An exposed hydrophobic surface with a charged rim makes two demands on a binder, which must cover nonpolar side chains while finding partners for the polar groups beside them. This site on the nucleoside-diphosphate kinase of a Lentimicrobiaceae bacterium posed that problem, with strands rich in isoleucine bordered by a helix and loops bearing histidine, lysine and aspartate. The binder was a nanobody (VHH). All structures and binding outcomes described here came from computational prediction, and none was measured.

Target sequence: MRSTSDIQEDGFGYNSTMLADYDSFIIIKPKFLRYTDEIIKDLHRHDFIIIEAEEKTLTREEAETIYSCHKGKPFFDELVEYMTSGPCIGMILLSPFSDKYHATEVLLQIKSKYRKRYSIDKTRNVMHCSDSYQSALHEAETFFNQH

Starting nanobody sequence: QVQLQESGGGLVQAGGSLTLSCAVSGLTSSRVVTGWFRQAPGKEREFVAAILNSNGRTYYTDSVKGRFTISRDNAKNTVFLQMNSLKPEDTAVYYCAALDLDKTTYSSVGTYFNYWGQGTQVTVSS

Modelled complex:
């Protein structure tokens, strides 16, 4: 179930008790790491901040978990093989927006921009963005793997 | 040269309060996020709270919301973390950190913030 919280801003600044700061999660896919600084610049222009980042090669288990919503689709095995083929960069983002749906919309616009510019095909398409707050939490936990 | 100096750490009983301070010098950018990370023994560093100087927007991790408040004194370039209702789980070394949003630097070591203090110990006894 989606957690919803109100963030109050008074006329002099932001409410210091922000009960619904949302985390967002993105992956810069293998072979696209050279675009990382460009993407970070755009994130900063929208006041996102990056609080955690890691460069790693996903295990098959990690990739299957992150992309589990695509299980059973004909492209799933190719996607998992690609996502495990080399290093990627995962990032936990703090959103500047009180509404998580708006934060996701902005990230999808950024994703669309880079996919239009640099995608090779439907799989090798620059970056992954979590499609909900709940997905972001689950995907980030898998990526950053607490042992 | 940019310097971040923490102060205000110490030992406090559960339920108590502490105020951490971070004095920032040498950082003149117009868009700076200043905040706090913490690291407990044997655990990964985690984000706690931050404030953006240009518009006062604050950011908090879920576990501290409603208990911790971040604020900034622009005249002195000092950021404060008011920690109330402290729990033993809040025991950690607290690091001040700053991020210049106009820079596009990435680090592969698991942290993105450009500048770091040396840390101050907070210990919450049960």

Residues were numbered sequentially along each chain, without an antibody numbering scheme. In the starting model, the nanobody's Val33, Phe47, Tyr59 and Leu99 covered a patch formed by target Ile49, Ile51 and Leu94. Its first two binding loops, CDR1 and CDR2, met target Asp47, while CDR3 lay along the target helix from Thr36 to His44. Each variant carried one substitution and was compared with the baseline, the best design up to that point.

The CDR3 substitution Y112P left predicted binding about the same. Tyr112 had rested against target Ile40, His44 and Ile50 and hydrogen-bonded to His44, whereas proline touched target Ile50 and Ile51. The pose shifted, and new contacts elsewhere, including a hydrogen bond from binder Thr61 to target Asp21, may have offset the loss of the aromatic ring. The starting design remained the baseline.

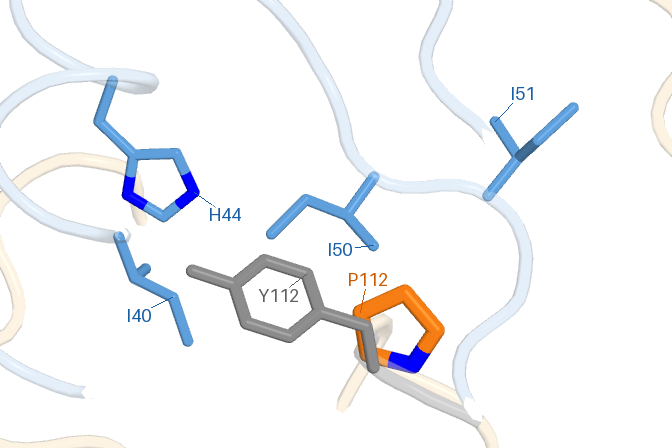
Y112P, with the old side chain in gray, the new one in orange and target Ile40, His44, Ile50 and Ile51 in blue. These views use one predicted model apiece and draw its polar contacts as dashes; the description keeps to bonds found in a majority of the models.

With R31D in CDR1, the modelled interaction got weaker. Arg31 had formed a salt bridge with target Asp47 and a hydrogen bond to the backbone of target His44. Aspartate found no stable partner, and the nanobody shifted. A carboxylate can neither donate that hydrogen bond nor complement another acid, which probably explained the loss.

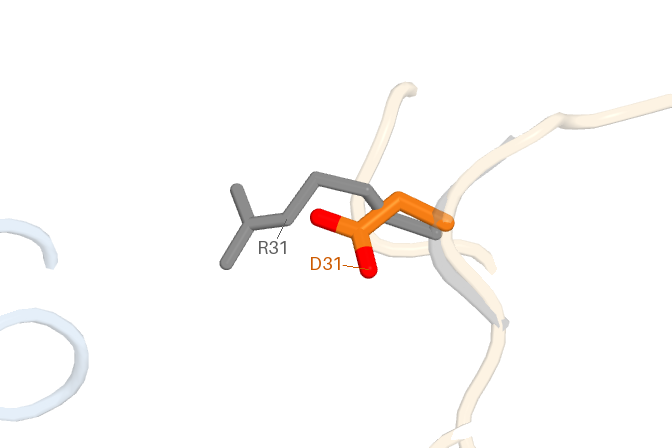
R31D, with the earlier binder superimposed on the variant's pose.

R57N, in CDR2, was predicted to bind better. Arg57 had lain against target Pro96 and hydrogen-bonded to its backbone. Asparagine still touched the proline but directed its hydrogen bond to target Asp47, and binder Phe47 gained contact with target Ile49. A compact polar side chain seemed to fit between these target loops more easily than a long one. This variant became the baseline.

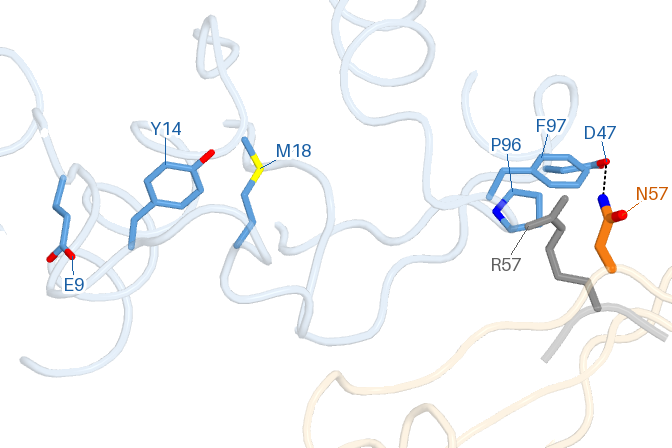
R57N, shown with target residues including Asp47, Pro96 and Phe97.

R31S came out behind the new baseline in the prediction. Serine in this CDR1 position kept neither the salt bridge to target Asp47 nor the bond to the His44 backbone. Binder Leu52, Leu99 and Leu101 also lost interactions with that stretch of the target. Since a neutral residue was unfavorable too, charge repulsion was evidently not needed for a loss here; removing the long cationic side chain appeared sufficient.

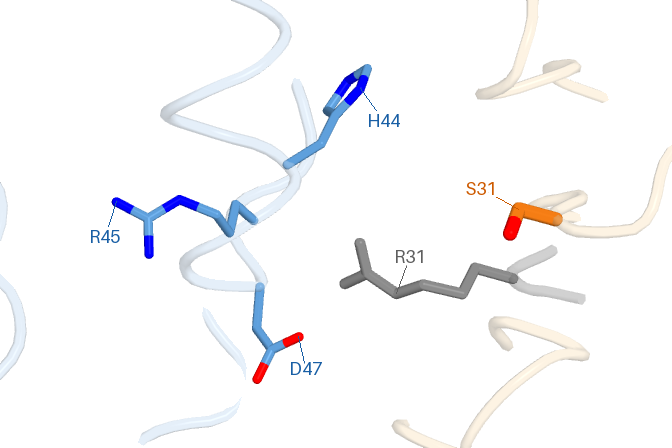
R31S beside target His44, Arg45 and Asp47.

At the same position, R31K scored level with the baseline in the prediction. Lysine reproduced both the salt bridge with target Asp47 and the hydrogen bond to the backbone of target His44. This suggested that reach and positive charge mattered more than the particular shape of arginine's guanidinium group. Arg31 was retained.

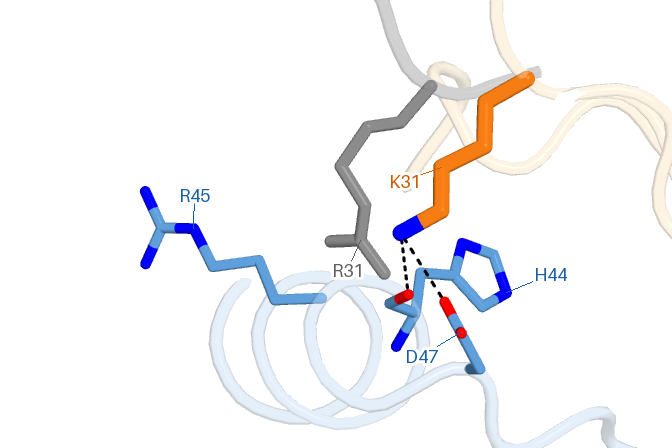
R31K beside target His44, Arg45 and Asp47.

The CDR3 variant L101H gave a large predicted loss. Leu101 had leaned on target His44 and hydrogen-bonded to it through the binder's main chain. The histidine variant could not be placed reliably on the target, so its contacts were unknown. A rigid, polar ring may have been a poor replacement for the leucine that helped seat this part of the loop.

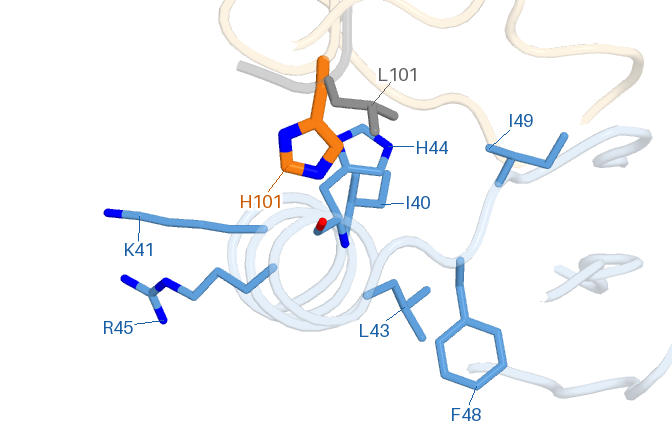
L101H overlaid on the baseline pose, with target residues including Ile40, His44 and Ile49.

Y59L, in CDR2, was predicted to bind far worse. Tyr59 had spread across target Ile49, Leu94, Ser95 and Pro96 while hydrogen-bonding to the backbone of Asp47. Leucine reached only Leu94 and Pro96. Binder Phe47 also parted from target Ile49, and binder Asn55 lost its hydrogen bond to target Asp47. Hydrophobicity alone apparently could not replace a broad ring with a polar tip.

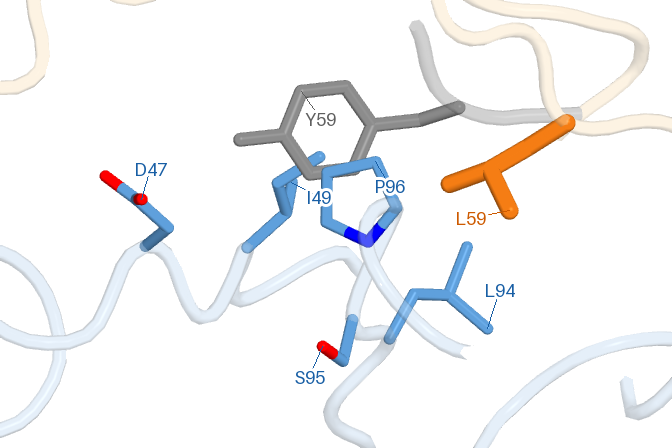
Y59L among target Asp47, Ile49, Leu94, Ser95 and Pro96.

Y59P scored below the baseline in the prediction. Of the tyrosine's target partners, proline kept only Leu94, and the hydrogen bond to the Asp47 backbone disappeared. Its small ring presumably could not span the distance from the hydrophobic strands to that loop. The contacts did not establish why the penalty was smaller than with leucine.

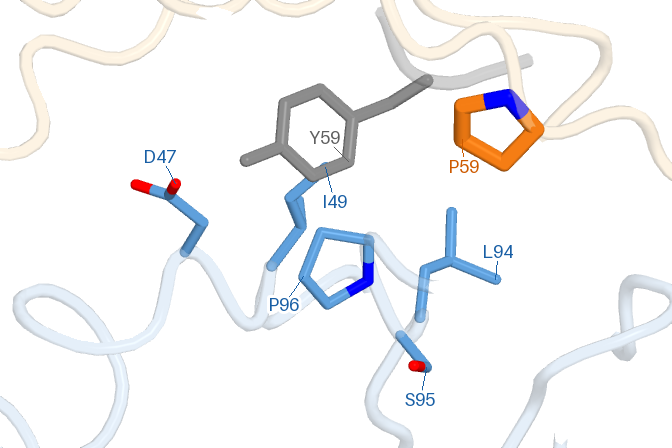
Y59P among target Asp47, Ile49, Leu94, Ser95 and Pro96.

In CDR3, T104V made no appreciable difference to the modelled interaction. Threonine had touched target Lys41, and the similarly shaped valine also reached Asp37 and Ile40 in a shifted pose. Meanwhile, the backbone of binder Tyr106 lost its hydrogen bond to target Asp37. The added packing and the lost bond may have cancelled, and Thr104 stayed.

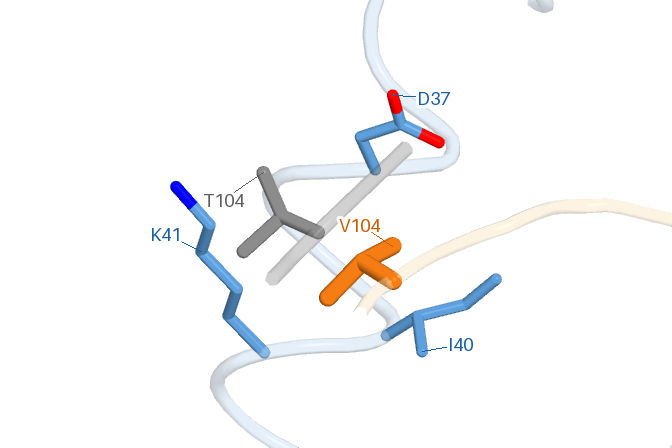
T104V against target Asp37, Ile40 and Lys41.

N57W weakened the modelled interaction. Tryptophan in CDR2 kept the contact with target Pro96 and added Phe97, but the hydrogen bonds to target Asp47 from both this position and binder Asn55 were lost. The larger nonpolar surface seemed not to repay the cost of fitting a bulky ring into this polar corner.

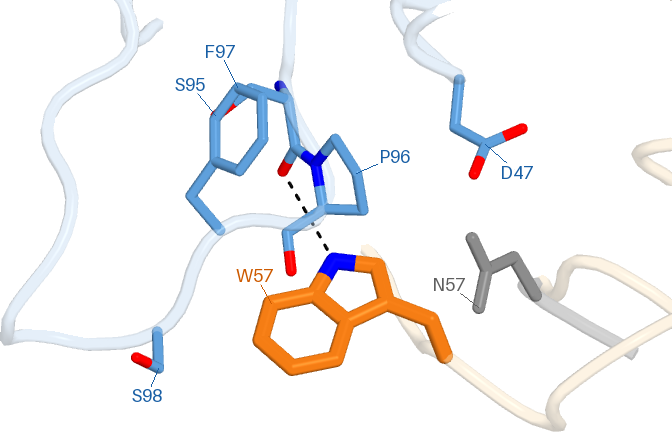
N57W near target Asp47, Ser95, Pro96, Phe97 and Ser98.

F113R, near the end of CDR3, came out far behind in the prediction. Phe113 had only grazed target Ile49, Ile50 and Ile51, and arginine made no lasting contact. The pose shifted, and binder Tyr112 left target Ile40. Such light direct contacts hardly explained so large an effect. The phenylalanine may have supported the fold of CDR3, or a charge may have been costly so near the isoleucines.

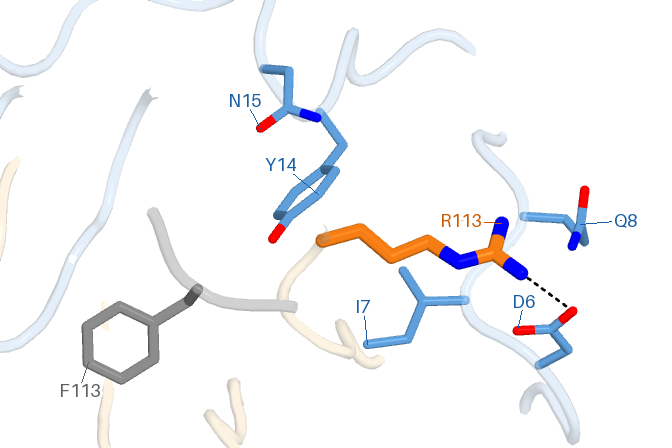
F113R, with the earlier binder superimposed on the variant's pose, near target Asp6, Ile7, Gln8, Tyr14 and Asn15.

Y112F was predicted to bind about as well as the baseline. There, the CDR3 tyrosine lay against target Ile40, His44 and Ile50; phenylalanine kept the isoleucines and exchanged His44 for Ala53. Together with the earlier proline variant, this suggested that nonpolar contact around Ile50 sufficed and that the hydroxyl was dispensable. Tyr112 was kept.

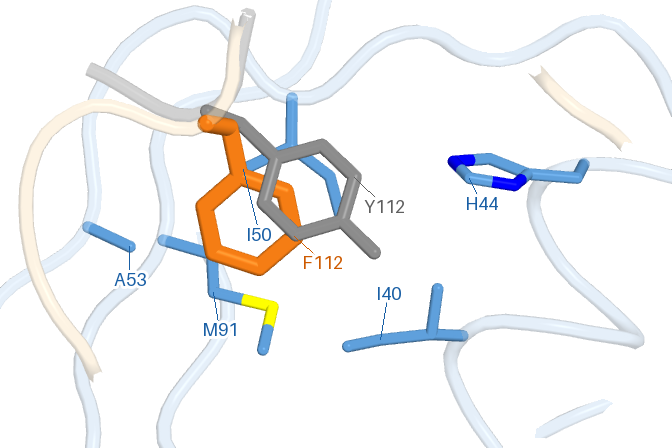
Y112F with target Ile40, His44, Ile50, Ala53 and Met91.

The CDR2 substitution N57D was roughly neutral in the prediction. Aspartate still touched target Pro96, but it placed a negative charge near target Asp47 where asparagine had made a hydrogen bond. Binder Leu52 and Asn55 also lost their contacts with Asp47. These changes did not account for the tolerance, although the series at position 57 hinted that small size mattered more than the hydrogen bond. Asn57 remained in the baseline.

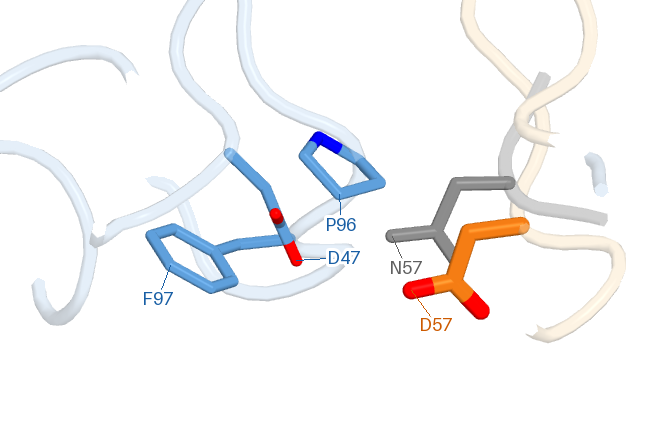
N57D near target Asp47, Pro96 and Phe97.

T104R produced a predicted loss. Whereas the CDR3 threonine had sat against target Lys41, arginine formed a salt bridge with target Asp23, with the nanobody in a different pose. A long cation was plausibly ill suited to a spot beside lysine that had accommodated compact threonine and valine. The new salt bridge belonged to another arrangement, so it did not simply add to the existing interface.

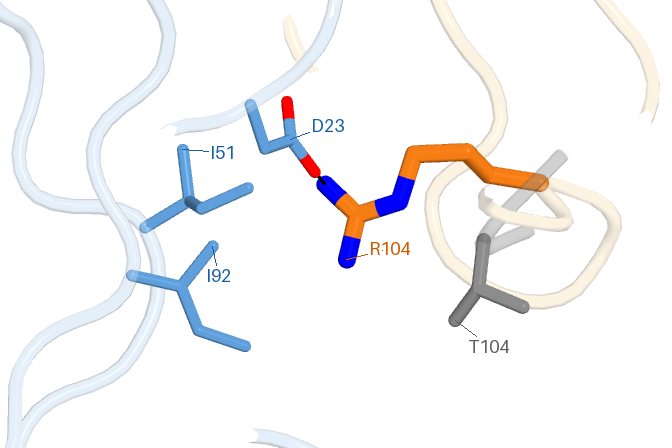
T104R, with the earlier binder superimposed on the variant's pose, near target Asp23, Ile51 and Ile92.

The variant carrying Y59D in CDR2 was predicted to bind worse. The nanobody adopted a different pose, in which aspartate touched target His44, Ile49 and Ile50 and hydrogen-bonded to His44 and the Ile50 backbone. The tyrosine's coverage of target Leu94 through Pro96 was gone, as was its bond to Asp47. As with leucine and proline, the likely deficit was the combination of ring and hydroxyl.

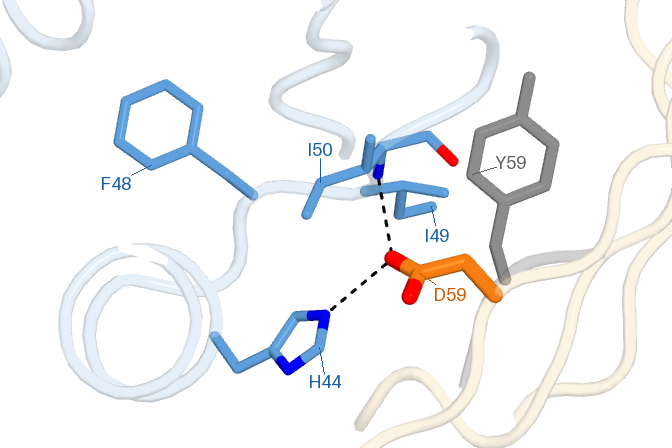
Y59D, with the earlier binder superimposed on the variant's pose, near target His44, Phe48, Ile49 and Ile50.

With T105R in CDR3, the modelled interaction got stronger. Thr105 had scarcely reached target Asp37, whereas arginine lay against it. As the pose shifted, binder Tyr112 left target Ile40 and gained hydrogen bonds to His44 and the Ile50 backbone, while binder Lys103 lost its backbone bond to His44. Greater reach and an opposite charge may have suited Asp37, although no salt bridge was seen. Arg105 joined Asn57 in the baseline.

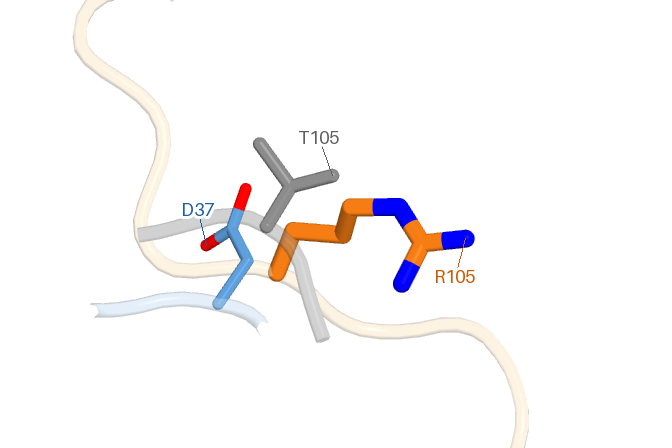
T105R beside target Asp37.

L101R scored far below this baseline in the prediction. Leucine had supplied CDR3 with side-chain contact and a main-chain hydrogen bond to target His44, but the arginine variant yielded no trustworthy binding geometry to compare with them. Taken with L101H, the result suggested that this position favored an aliphatic side chain over a polar or charged one.

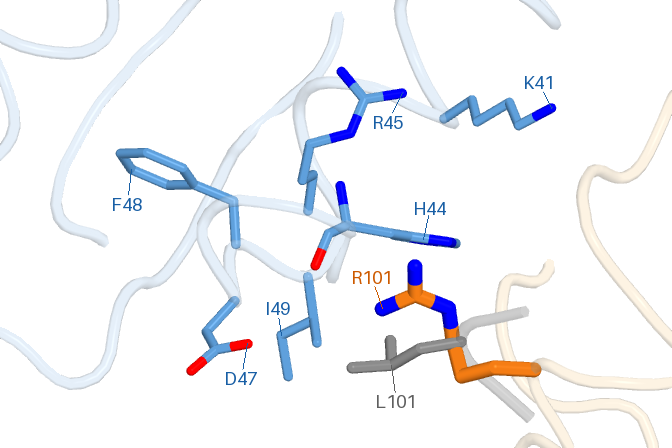
L101R overlaid on the baseline pose, with target residues including Lys41, His44, Arg45 and Asp47.

S107P, in CDR3, brought a predicted gain. Serine had made no persistent target contact, whereas proline nestled among target Thr36, Ile40, Ala53 and Ile89. In the shifted pose, framework residues Phe37 and Glu46 reached target Ile51 and Met18, respectively, and binder Lys103 recovered its backbone bond to target His44. Binder Arg105 lost contact with target Asp37, and Tyr106 with Thr36 and Asp37. Proline probably filled a largely nonpolar hollow and may also have stiffened the loop. The substitution was carried forward.

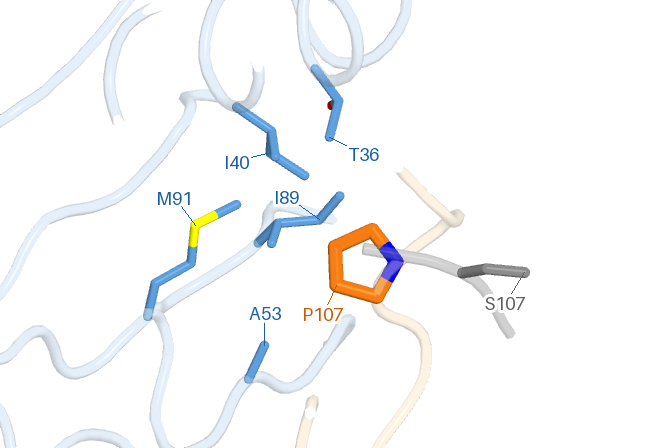
S107P, with the earlier binder superimposed on the variant's pose, among target Thr36, Ile40, Ala53, Ile89 and Met91.

The best design overall combined R57N, T105R and S107P. It was predicted to bind far better than the starting nanobody, and its interface was modelled with confidence.

Final nanobody sequence: QVQLQESGGGLVQAGGSLTLSCAVSGLTSSRVVTGWFRQAPGKEREFVAAILNSNGNTYYTDSVKGRFTISRDNAKNTVFLQMNSLKPEDTAVYYCAALDLDKTRYPSVGTYFNYWGQGTQVTVSS

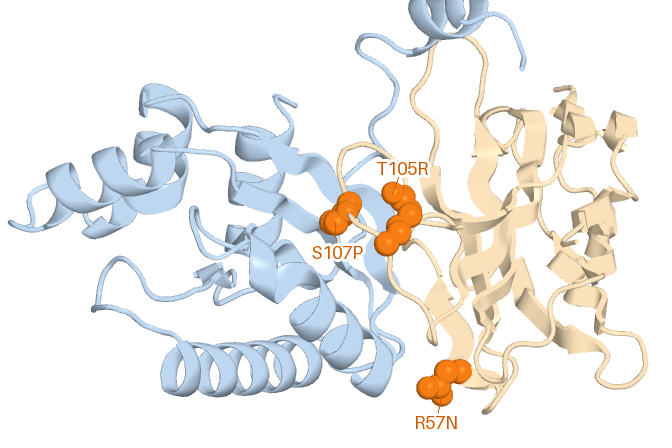
The whole final complex, with the target in pale blue, the binder in pale orange and the side chains that differ from the start as orange spheres.

The predictions favored a binder that covered the target's hydrophobic strands with nonpolar side chains. In the final model, binder Val33, Phe37, Phe47, Leu99 and Phe113 together covered target Ile49, Ile51 and Leu94, and Pro107 sat between helix and strands near target Ile40 and Ile89. Binder Ser108, Gly110 and Tyr112 paired their backbones with those of target Glu55, Ala53 and Ile51. Around target His44 and Asp47, the preferred binder residues were a long cation at position 31, tyrosine at 59, leucine at 101 and a small polar side chain at 57. Position 104 accepted compact threonine or valine, and 112 tolerated phenylalanine or proline. Arginine was favored over threonine at 105, although its direct contact did not persist in the final model.

The predictions disfavored short side chains at binder position 31, bulky ones at 57, arginine at 104, polar or charged replacements for Leu101 or Phe113, and every tested replacement of Tyr59. New contacts were no guarantee of a predicted gain, especially when they displaced the nanobody into a different pose. The favored substitutions left the anchors at 31, 59 and 101 in place and adjusted the fit around them.